# Mutating a minibinder against a diguanylate cyclase

The target was a diguanylate cyclase from Burkholderiaceae.

Target sequence: MGMPNEQFLATQETRRSGLKALRAALLQVHKEVIGYDRAQYERLNGPIPAGLFVQLVTEDNYFRWLDPLSRLIIEIDEELESKEHHDDTCRAVGRAAEKLFSDGADPAFRKRYQEALQDESGVIVAHGRLMSVIGQLRQLP

Starting binder: SRKITFILEIEELLEFLEKNFDDIDDNEEISKMAEAIKRLLENPDKFSDSRFYRVIFLIEDFVDEFA

Computed backbone of the complex, before any changes:
């Protein structure tokens, strides 16, 4: 049995590695759903050049359904940059991801995300990777 | 909160755009991205951290295509 400091550090490294994996999976989903969302907007409004799209994301509430996903990524970044060990934050982020993608706690997100899953293979692939990572995080102590 | 970090990041991004595209008016897409950044910087507290994150994400993704 190792010293308490060694076990504490190994547990933090495991949690940090899990958060990095979750972050990467969430970033890929984020990239795919923004691309889907742009394509849907273009079907309604015609082609939108990159600069105009950035302005729309800045100003238009059409893209606000993505906020819960962006907040998860921001929270993970804050935890990874923190020098303090916040076990409650790590568990809260994992539970928040599960609620967002599995439990339907945010109905507006779930509705739009389910539409993306039906229409876009890139979203499907990113989703599968995300669900695998969430499953692995649920098995961590 | 990350608002100060996002402000510093987006100010650096604006500077990068202005330095690497000599005549920003000749590049309509870069000009529009710069306008969006300036809009966020005029009243940062009006916009959520999520809004800053998404704008930075999109502009960095666009810029990375030139690296």

Every structure and binding effect described here was computed rather than measured.

## 1. Position 59

The first mutant changed isoleucine 59, which rested against target Val54, to methionine. As a result, predicted affinity fell sharply. Methionine only grazed Val54, and binder Lys32 and Glu35 lost their hydrogen bonds to target Gln55, suggesting that the branched isoleucine helped seat the binder.

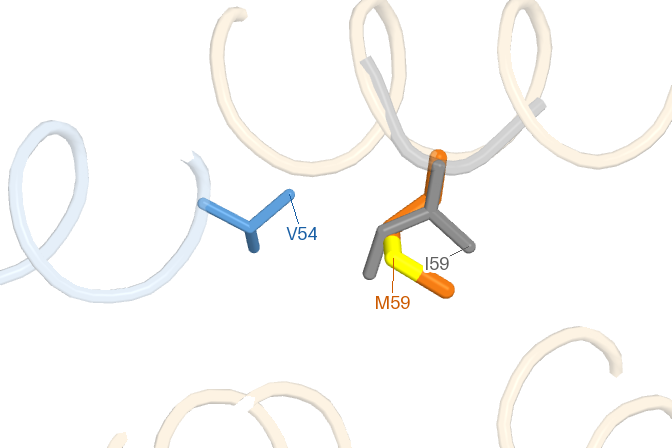
Isoleucine 59 to methionine beside target Val54, with the old side chain gray, the new one orange and the target blue. Dashes in these pictures mark polar contacts in a single prediction; the text follows the consensus of the predictions, so the two can differ.

## 2. Positions 2, 29, 50 and 51

Consider arginine 2 to tyrosine, glutamate 29 to glutamine, serine 50 to tyrosine and arginine 51 to histidine. The originals touched target Glu78, Pro49 through Gly51, Asp67 and Thr58, respectively. The combination hurt predicted binding. Tyr50 gained a hydrogen bond to target Arg71, but positions 29 and 51 lost theirs to the target backbone, which may have outweighed it.

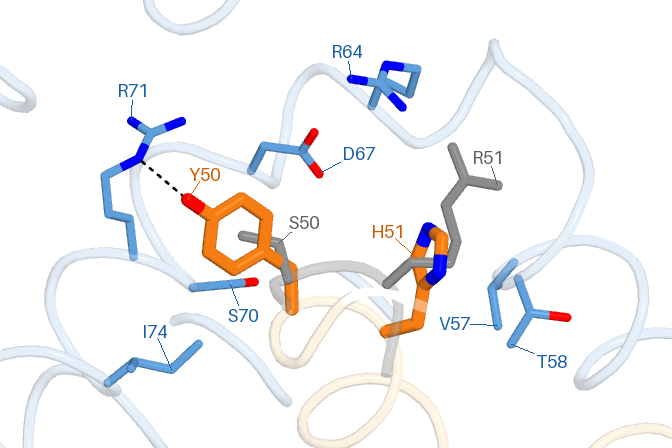
Serine 50 to tyrosine and arginine 51 to histidine, with target Thr58, Asp67 and Arg71.

## 3. Positions 29, 33, 47 and 58

This mutant combined glutamate 29 to tryptophan, methionine 33 to tyrosine, phenylalanine 47 to histidine and leucine 58 to tyrosine. Phe47 had only brushed target Thr58, while the others lay along the target's Pro49 to Val57 stretch. With these applied, modelled binding went far down. No reliable complex emerged, possibly because the larger aromatic rings crowded that surface.

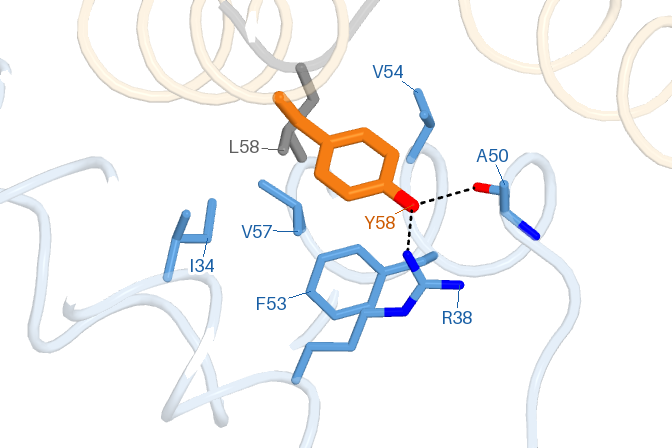
Leucine 58 to tyrosine among target Ile34, Phe53, Val54 and Val57.

## 4. Position 40

Changing leucine 40 to tryptophan replaced a side chain lying against target Thr58. Predicted affinity decreased greatly as a result. The binder could not be placed with confidence, so a clash from the bulky indole remained a guess.

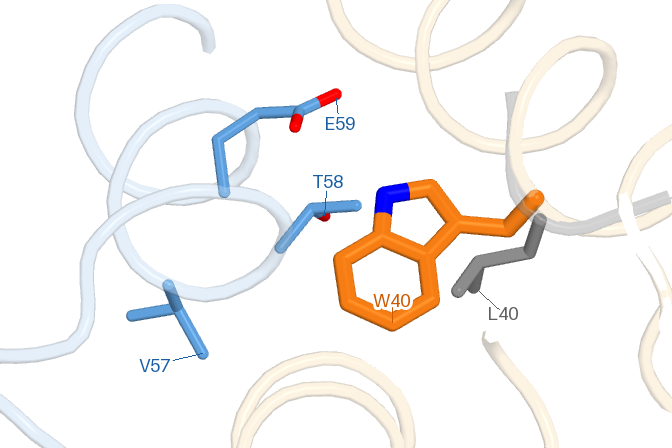
Leucine 40 to tryptophan, laid onto the earlier design's pose near target Val57, Thr58 and Glu59.

## 5. Position 29

Now take glutamate 29 to aspartate. The glutamate touched target Pro49 and hydrogen-bonded to the backbone of Ala50 and Gly51. The mutation helped predicted binding and entered the running best. Aspartate kept those bonds and shifted its packing onto Ala50 and Gly51. Carboxylates suit the exposed amides at the start of a helix, and the shorter side chain probably capped this target helix at less cost in flexibility.

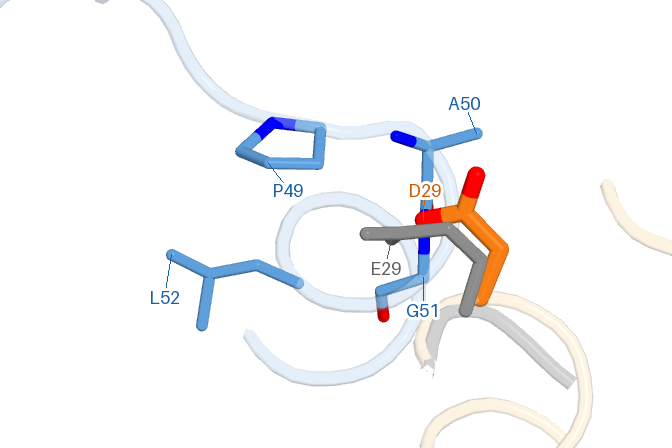
Glutamate 29 to aspartate beside target Pro49, Ala50 and Gly51.

## 6. Position 36

The next mutation was alanine 36 to aspartate, at a site facing target Gln55. When it was applied, computed binding dropped far below the running best. No dependable pose was found; plausibly, a snug space suited to a methyl group could not accommodate a charge.

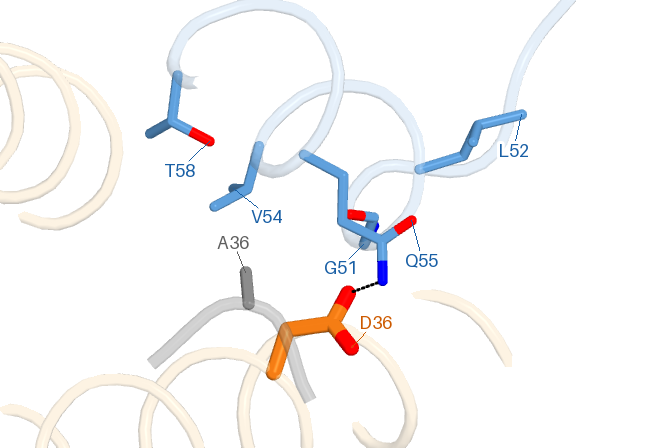
Alanine 36 to aspartate near target Val54, Gln55 and Thr58.

## 7. Position 40

Leucine 40 to threonine altered the contact with target Thr58 again. The result was a large decrease in predicted affinity, with no trustworthy bound arrangement. Taken with tryptophan, this suggested a need for a medium-sized hydrophobic side chain.

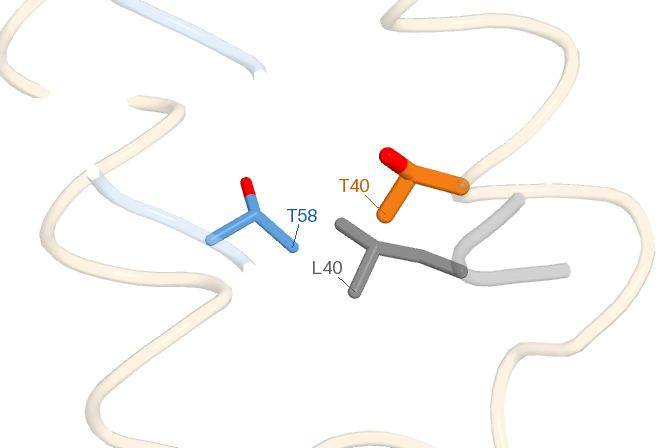
Leucine 40 to threonine beside target Thr58.

## 8. Positions 34, 50, 53 and 57

Let's turn to alanine 34 to isoleucine, serine 50 to threonine, tyrosine 53 to leucine and phenylalanine 57 to lysine. Ala34 had no persistent target contact. Ser50 touched target Asp67, Tyr53 met target Ile73 and Ile74, and Phe57 covered target Leu27, His30, Lys31 and Ile34. Together the mutations improved predicted binding, and all four joined Asp29 in the running best.

Thr50 hydrogen-bonded to target Asp67 and reached Ser70 and Arg71, while Leu53 kept both target isoleucines and added Ser70. Lys57 retained only the Leu27 packing and sat near the like charge of target Arg23. A closer fit at 50 and 53 may have compensated, though no mutation was tested alone.

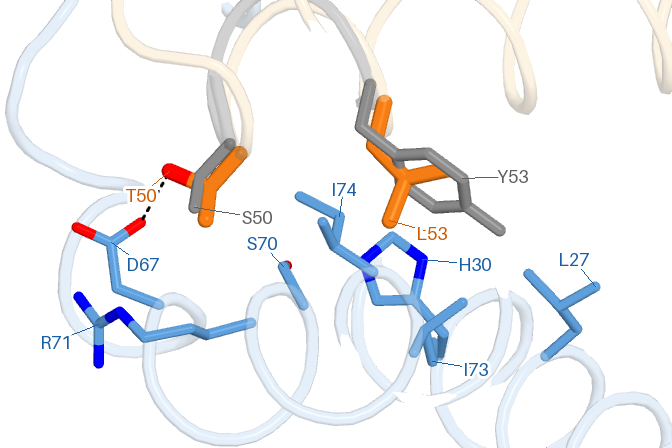
Tyrosine 53 to leucine and serine 50 to threonine, with target Asp67, Ser70, Ile73 and Ile74.

## 9. Positions 36, 50, 51 and 58

Here came alanine 36 to leucine, threonine 50 to arginine, arginine 51 to glutamine and leucine 58 to valine. The old residues' target partners included Gln55, Asp67, Thr58 and Phe53, respectively. With these in place, expected binding went down steeply. Arg50 formed a salt bridge with target Asp67 but approached the positive Arg71, and binder Glu35 and Leu40 lost contacts. Bulk at 36 may have pushed the binder's second helix away.

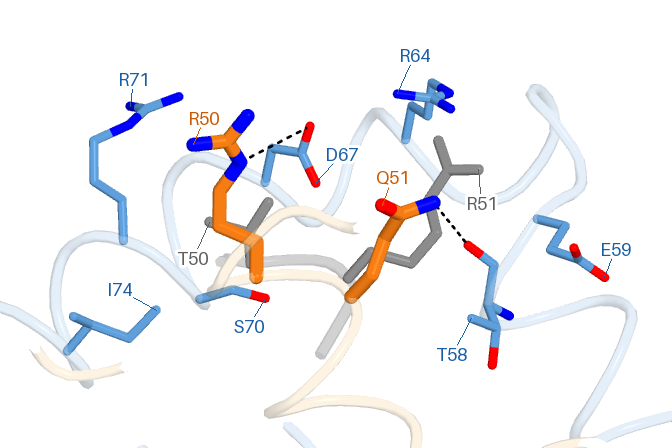
Threonine 50 to arginine and arginine 51 to glutamine, with target Thr58, Asp67 and Arg71.

## 10. Position 32

Lysine 32 to isoleucine replaced a residue lying across target Gly51, Leu52 and Gln55. Predicted affinity consequently decreased. Isoleucine preserved that packing, but Gln55 lost its hydrogen bonds to this residue's backbone and to binder Glu35. Branching near the backbone perhaps disturbed their geometry.

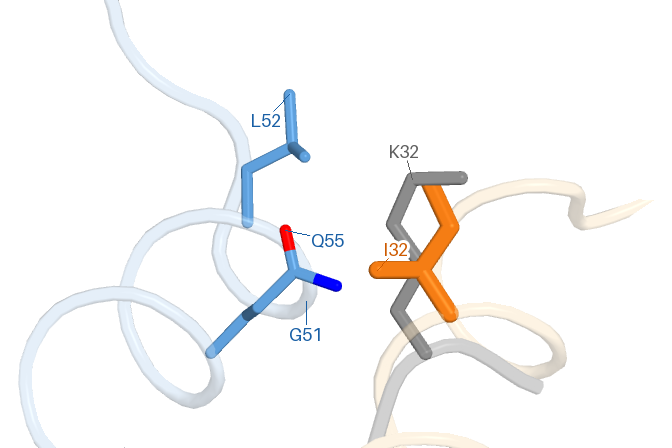
Lysine 32 to isoleucine against target Gly51, Leu52 and Gln55.

## 11. Positions 40, 54, 58 and 61

Next, consider leucine 40 to phenylalanine, arginine 54 to leucine, leucine 58 to valine and aspartate 61 to asparagine. Arg54 bonded to target Asp67 and Ser70, while the others touched target Thr58, Val54 and Lys31, respectively. The set weakened modelled binding. Leu54 made only nonpolar contacts and Val58 no longer reached target Val54; either loss could have contributed.

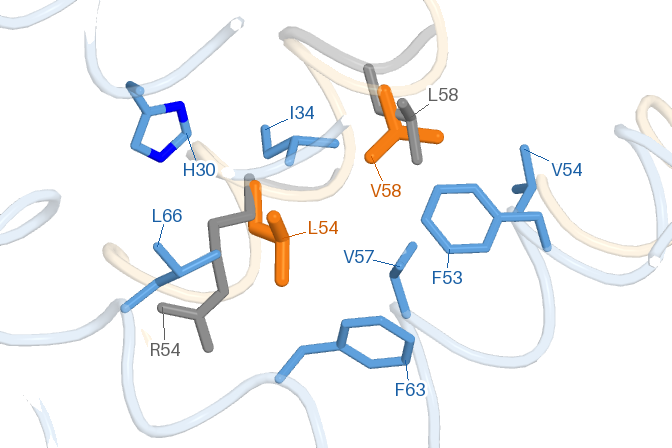
Arginine 54 to leucine and leucine 58 to valine, with target Ile34, Phe53, Val54 and Val57.

## 12. Positions 32, 35, 51 and 53

This mutant carried lysine 32 to leucine, glutamate 35 to threonine, arginine 51 to threonine and leucine 53 to asparagine. Lys32 and Glu35 had bonded to target Gln55, and Arg51 to target Thr58 and Asn61, while Leu53 covered target Ser70, Ile73 and Ile74. Once these were applied, predicted binding went down. The hydrogen bonds from 35 and 51 disappeared and Asn53 touched only Ile74, so both polar and hydrophobic losses probably mattered.

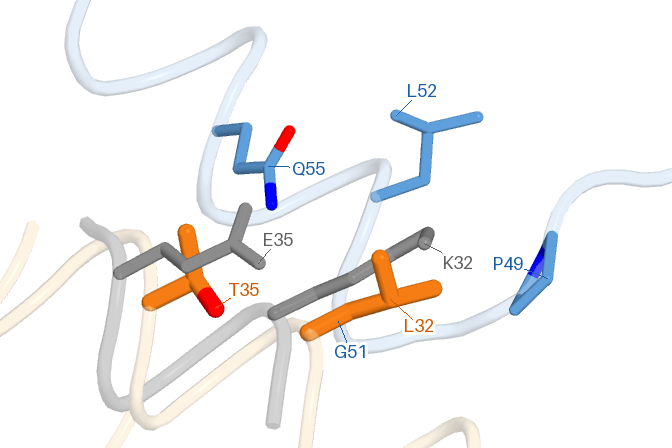
Lysine 32 to leucine and glutamate 35 to threonine, with target Leu52 and Gln55.

## 13. Positions 6, 29, 54 and 62

The mutations were phenylalanine 6 to tyrosine, aspartate 29 to leucine, arginine 54 to glutamate and phenylalanine 62 to leucine. Phe6 had touched target Ile74, Arg54 had paired with target Asp67, and the other two had met target Ala50. As a result of these changes, computed affinity declined. Tyr6 gained a hydrogen bond to target Asp77, but Leu29 could not cap the helix and Glu54 faced the negative Asp67, both likely penalties.

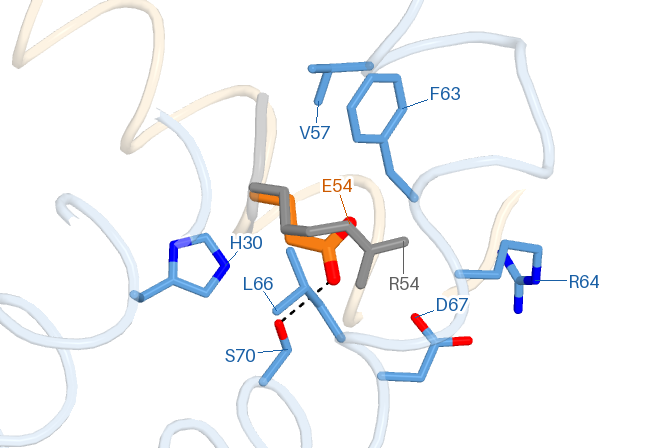
Arginine 54 to glutamate near target His30, Asp67 and Ser70.

## 14. Position 2

Let's look at arginine 2 to isoleucine. The arginine touched target Ile74 and formed salt bridges with Asp77 and Glu81. Predicted binding was about the same, and the running best stood. Isoleucine kept only the Ile74 contact, implying that those bridges added little, as is common near solvent.

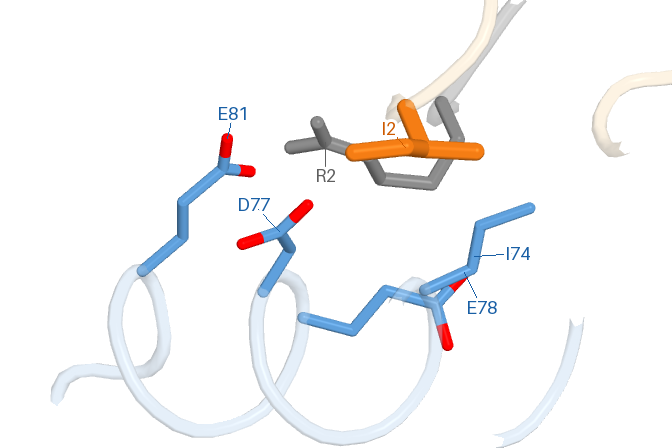
Arginine 2 to isoleucine with target Ile74, Asp77 and Glu81.

## 15. Position 6

Phenylalanine 6 to valine shortened another neighbor of target Ile74. With it applied, expected binding fell a long way. Valine made no lasting target contact, and the distant binder Asp29 lost its bonds to the target backbone, suggesting that the ring helped orient the whole binder.

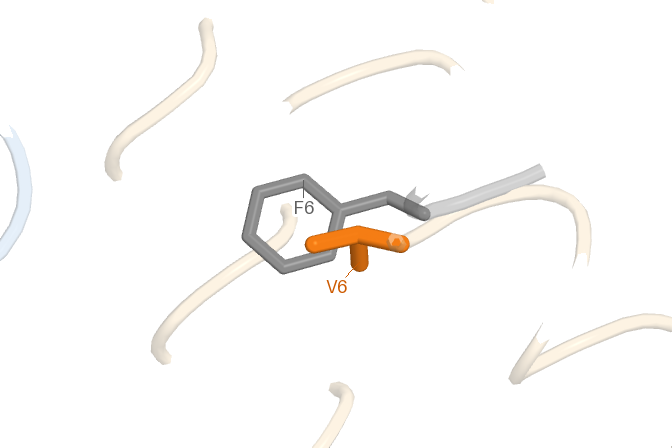
Phenylalanine 6 to valine, with the old binder laid onto the new pose and no target residue close enough to draw.

## 16. Positions 2, 33, 51 and 54

This mutant combined arginine 2 to isoleucine, methionine 33 to isoleucine, arginine 51 to isoleucine and arginine 54 to threonine. The originals' target partners included Asp77, Ala50, Thr58 and Asp67, respectively. Predicted affinity held roughly level, and the mutations were not kept. Thr54 hydrogen-bonded to target His30, and Ile51 lay against target Thr58 and Arg64, perhaps offsetting the lost arginine interactions.

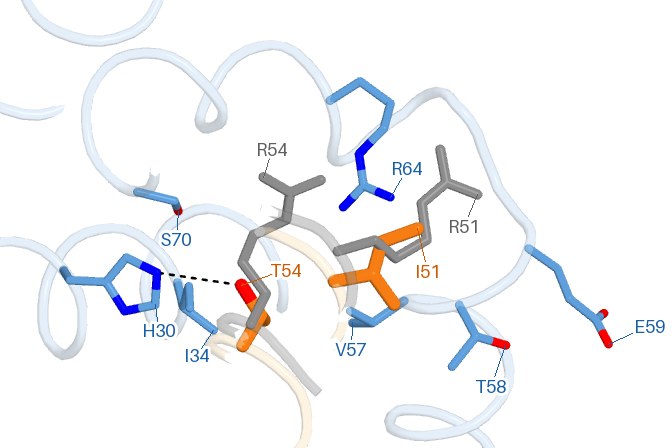
Arginine 54 to threonine and arginine 51 to isoleucine, with target His30, Thr58 and Arg64.

## What the target wanted

The best design was mutant 8, predicted to bind far better than the start. It carried Asp29, Ile34, Thr50, Leu53 and Lys57.

Final binder: SRKITFILEIEELLEFLEKNFDDIDDNEDISKMIEAIKRLLENPDKFSDTRFLRVIKLIEDFVDEFA

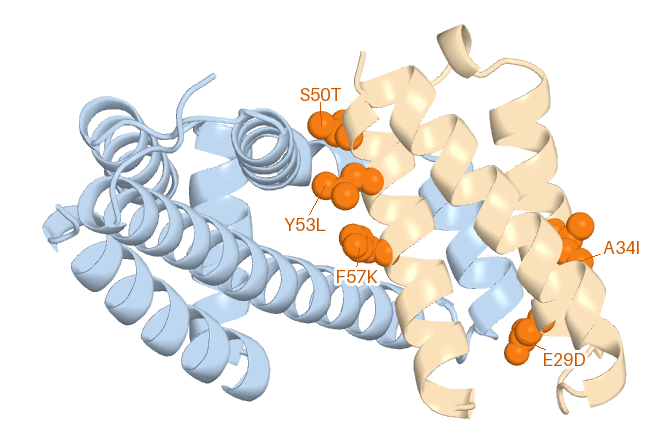
The final complex, with the target pale blue, the binder pale orange and side chains that differ from the start as orange spheres.

The predictions favored an interface carried by the binder's second and third helices. On the second, that meant a short carboxylate at 29 capping target Ala50 and Gly51, Lys32 and Glu35 holding target Gln55, a small alanine at 36 and leucine at 40. On the third, they favored Ile59 against target Val54 and, on evidence from combined mutations only, Thr50, leucines at 53 and 58, and a hydrogen-bond donor at 54. The first helix contributed an aromatic ring at 6, while Arg2 was replaceable.

They argued against charge or bulk at 36, a much larger or polar residue at 40 and a small one at 6, and, less directly, against an acid facing target Asp67.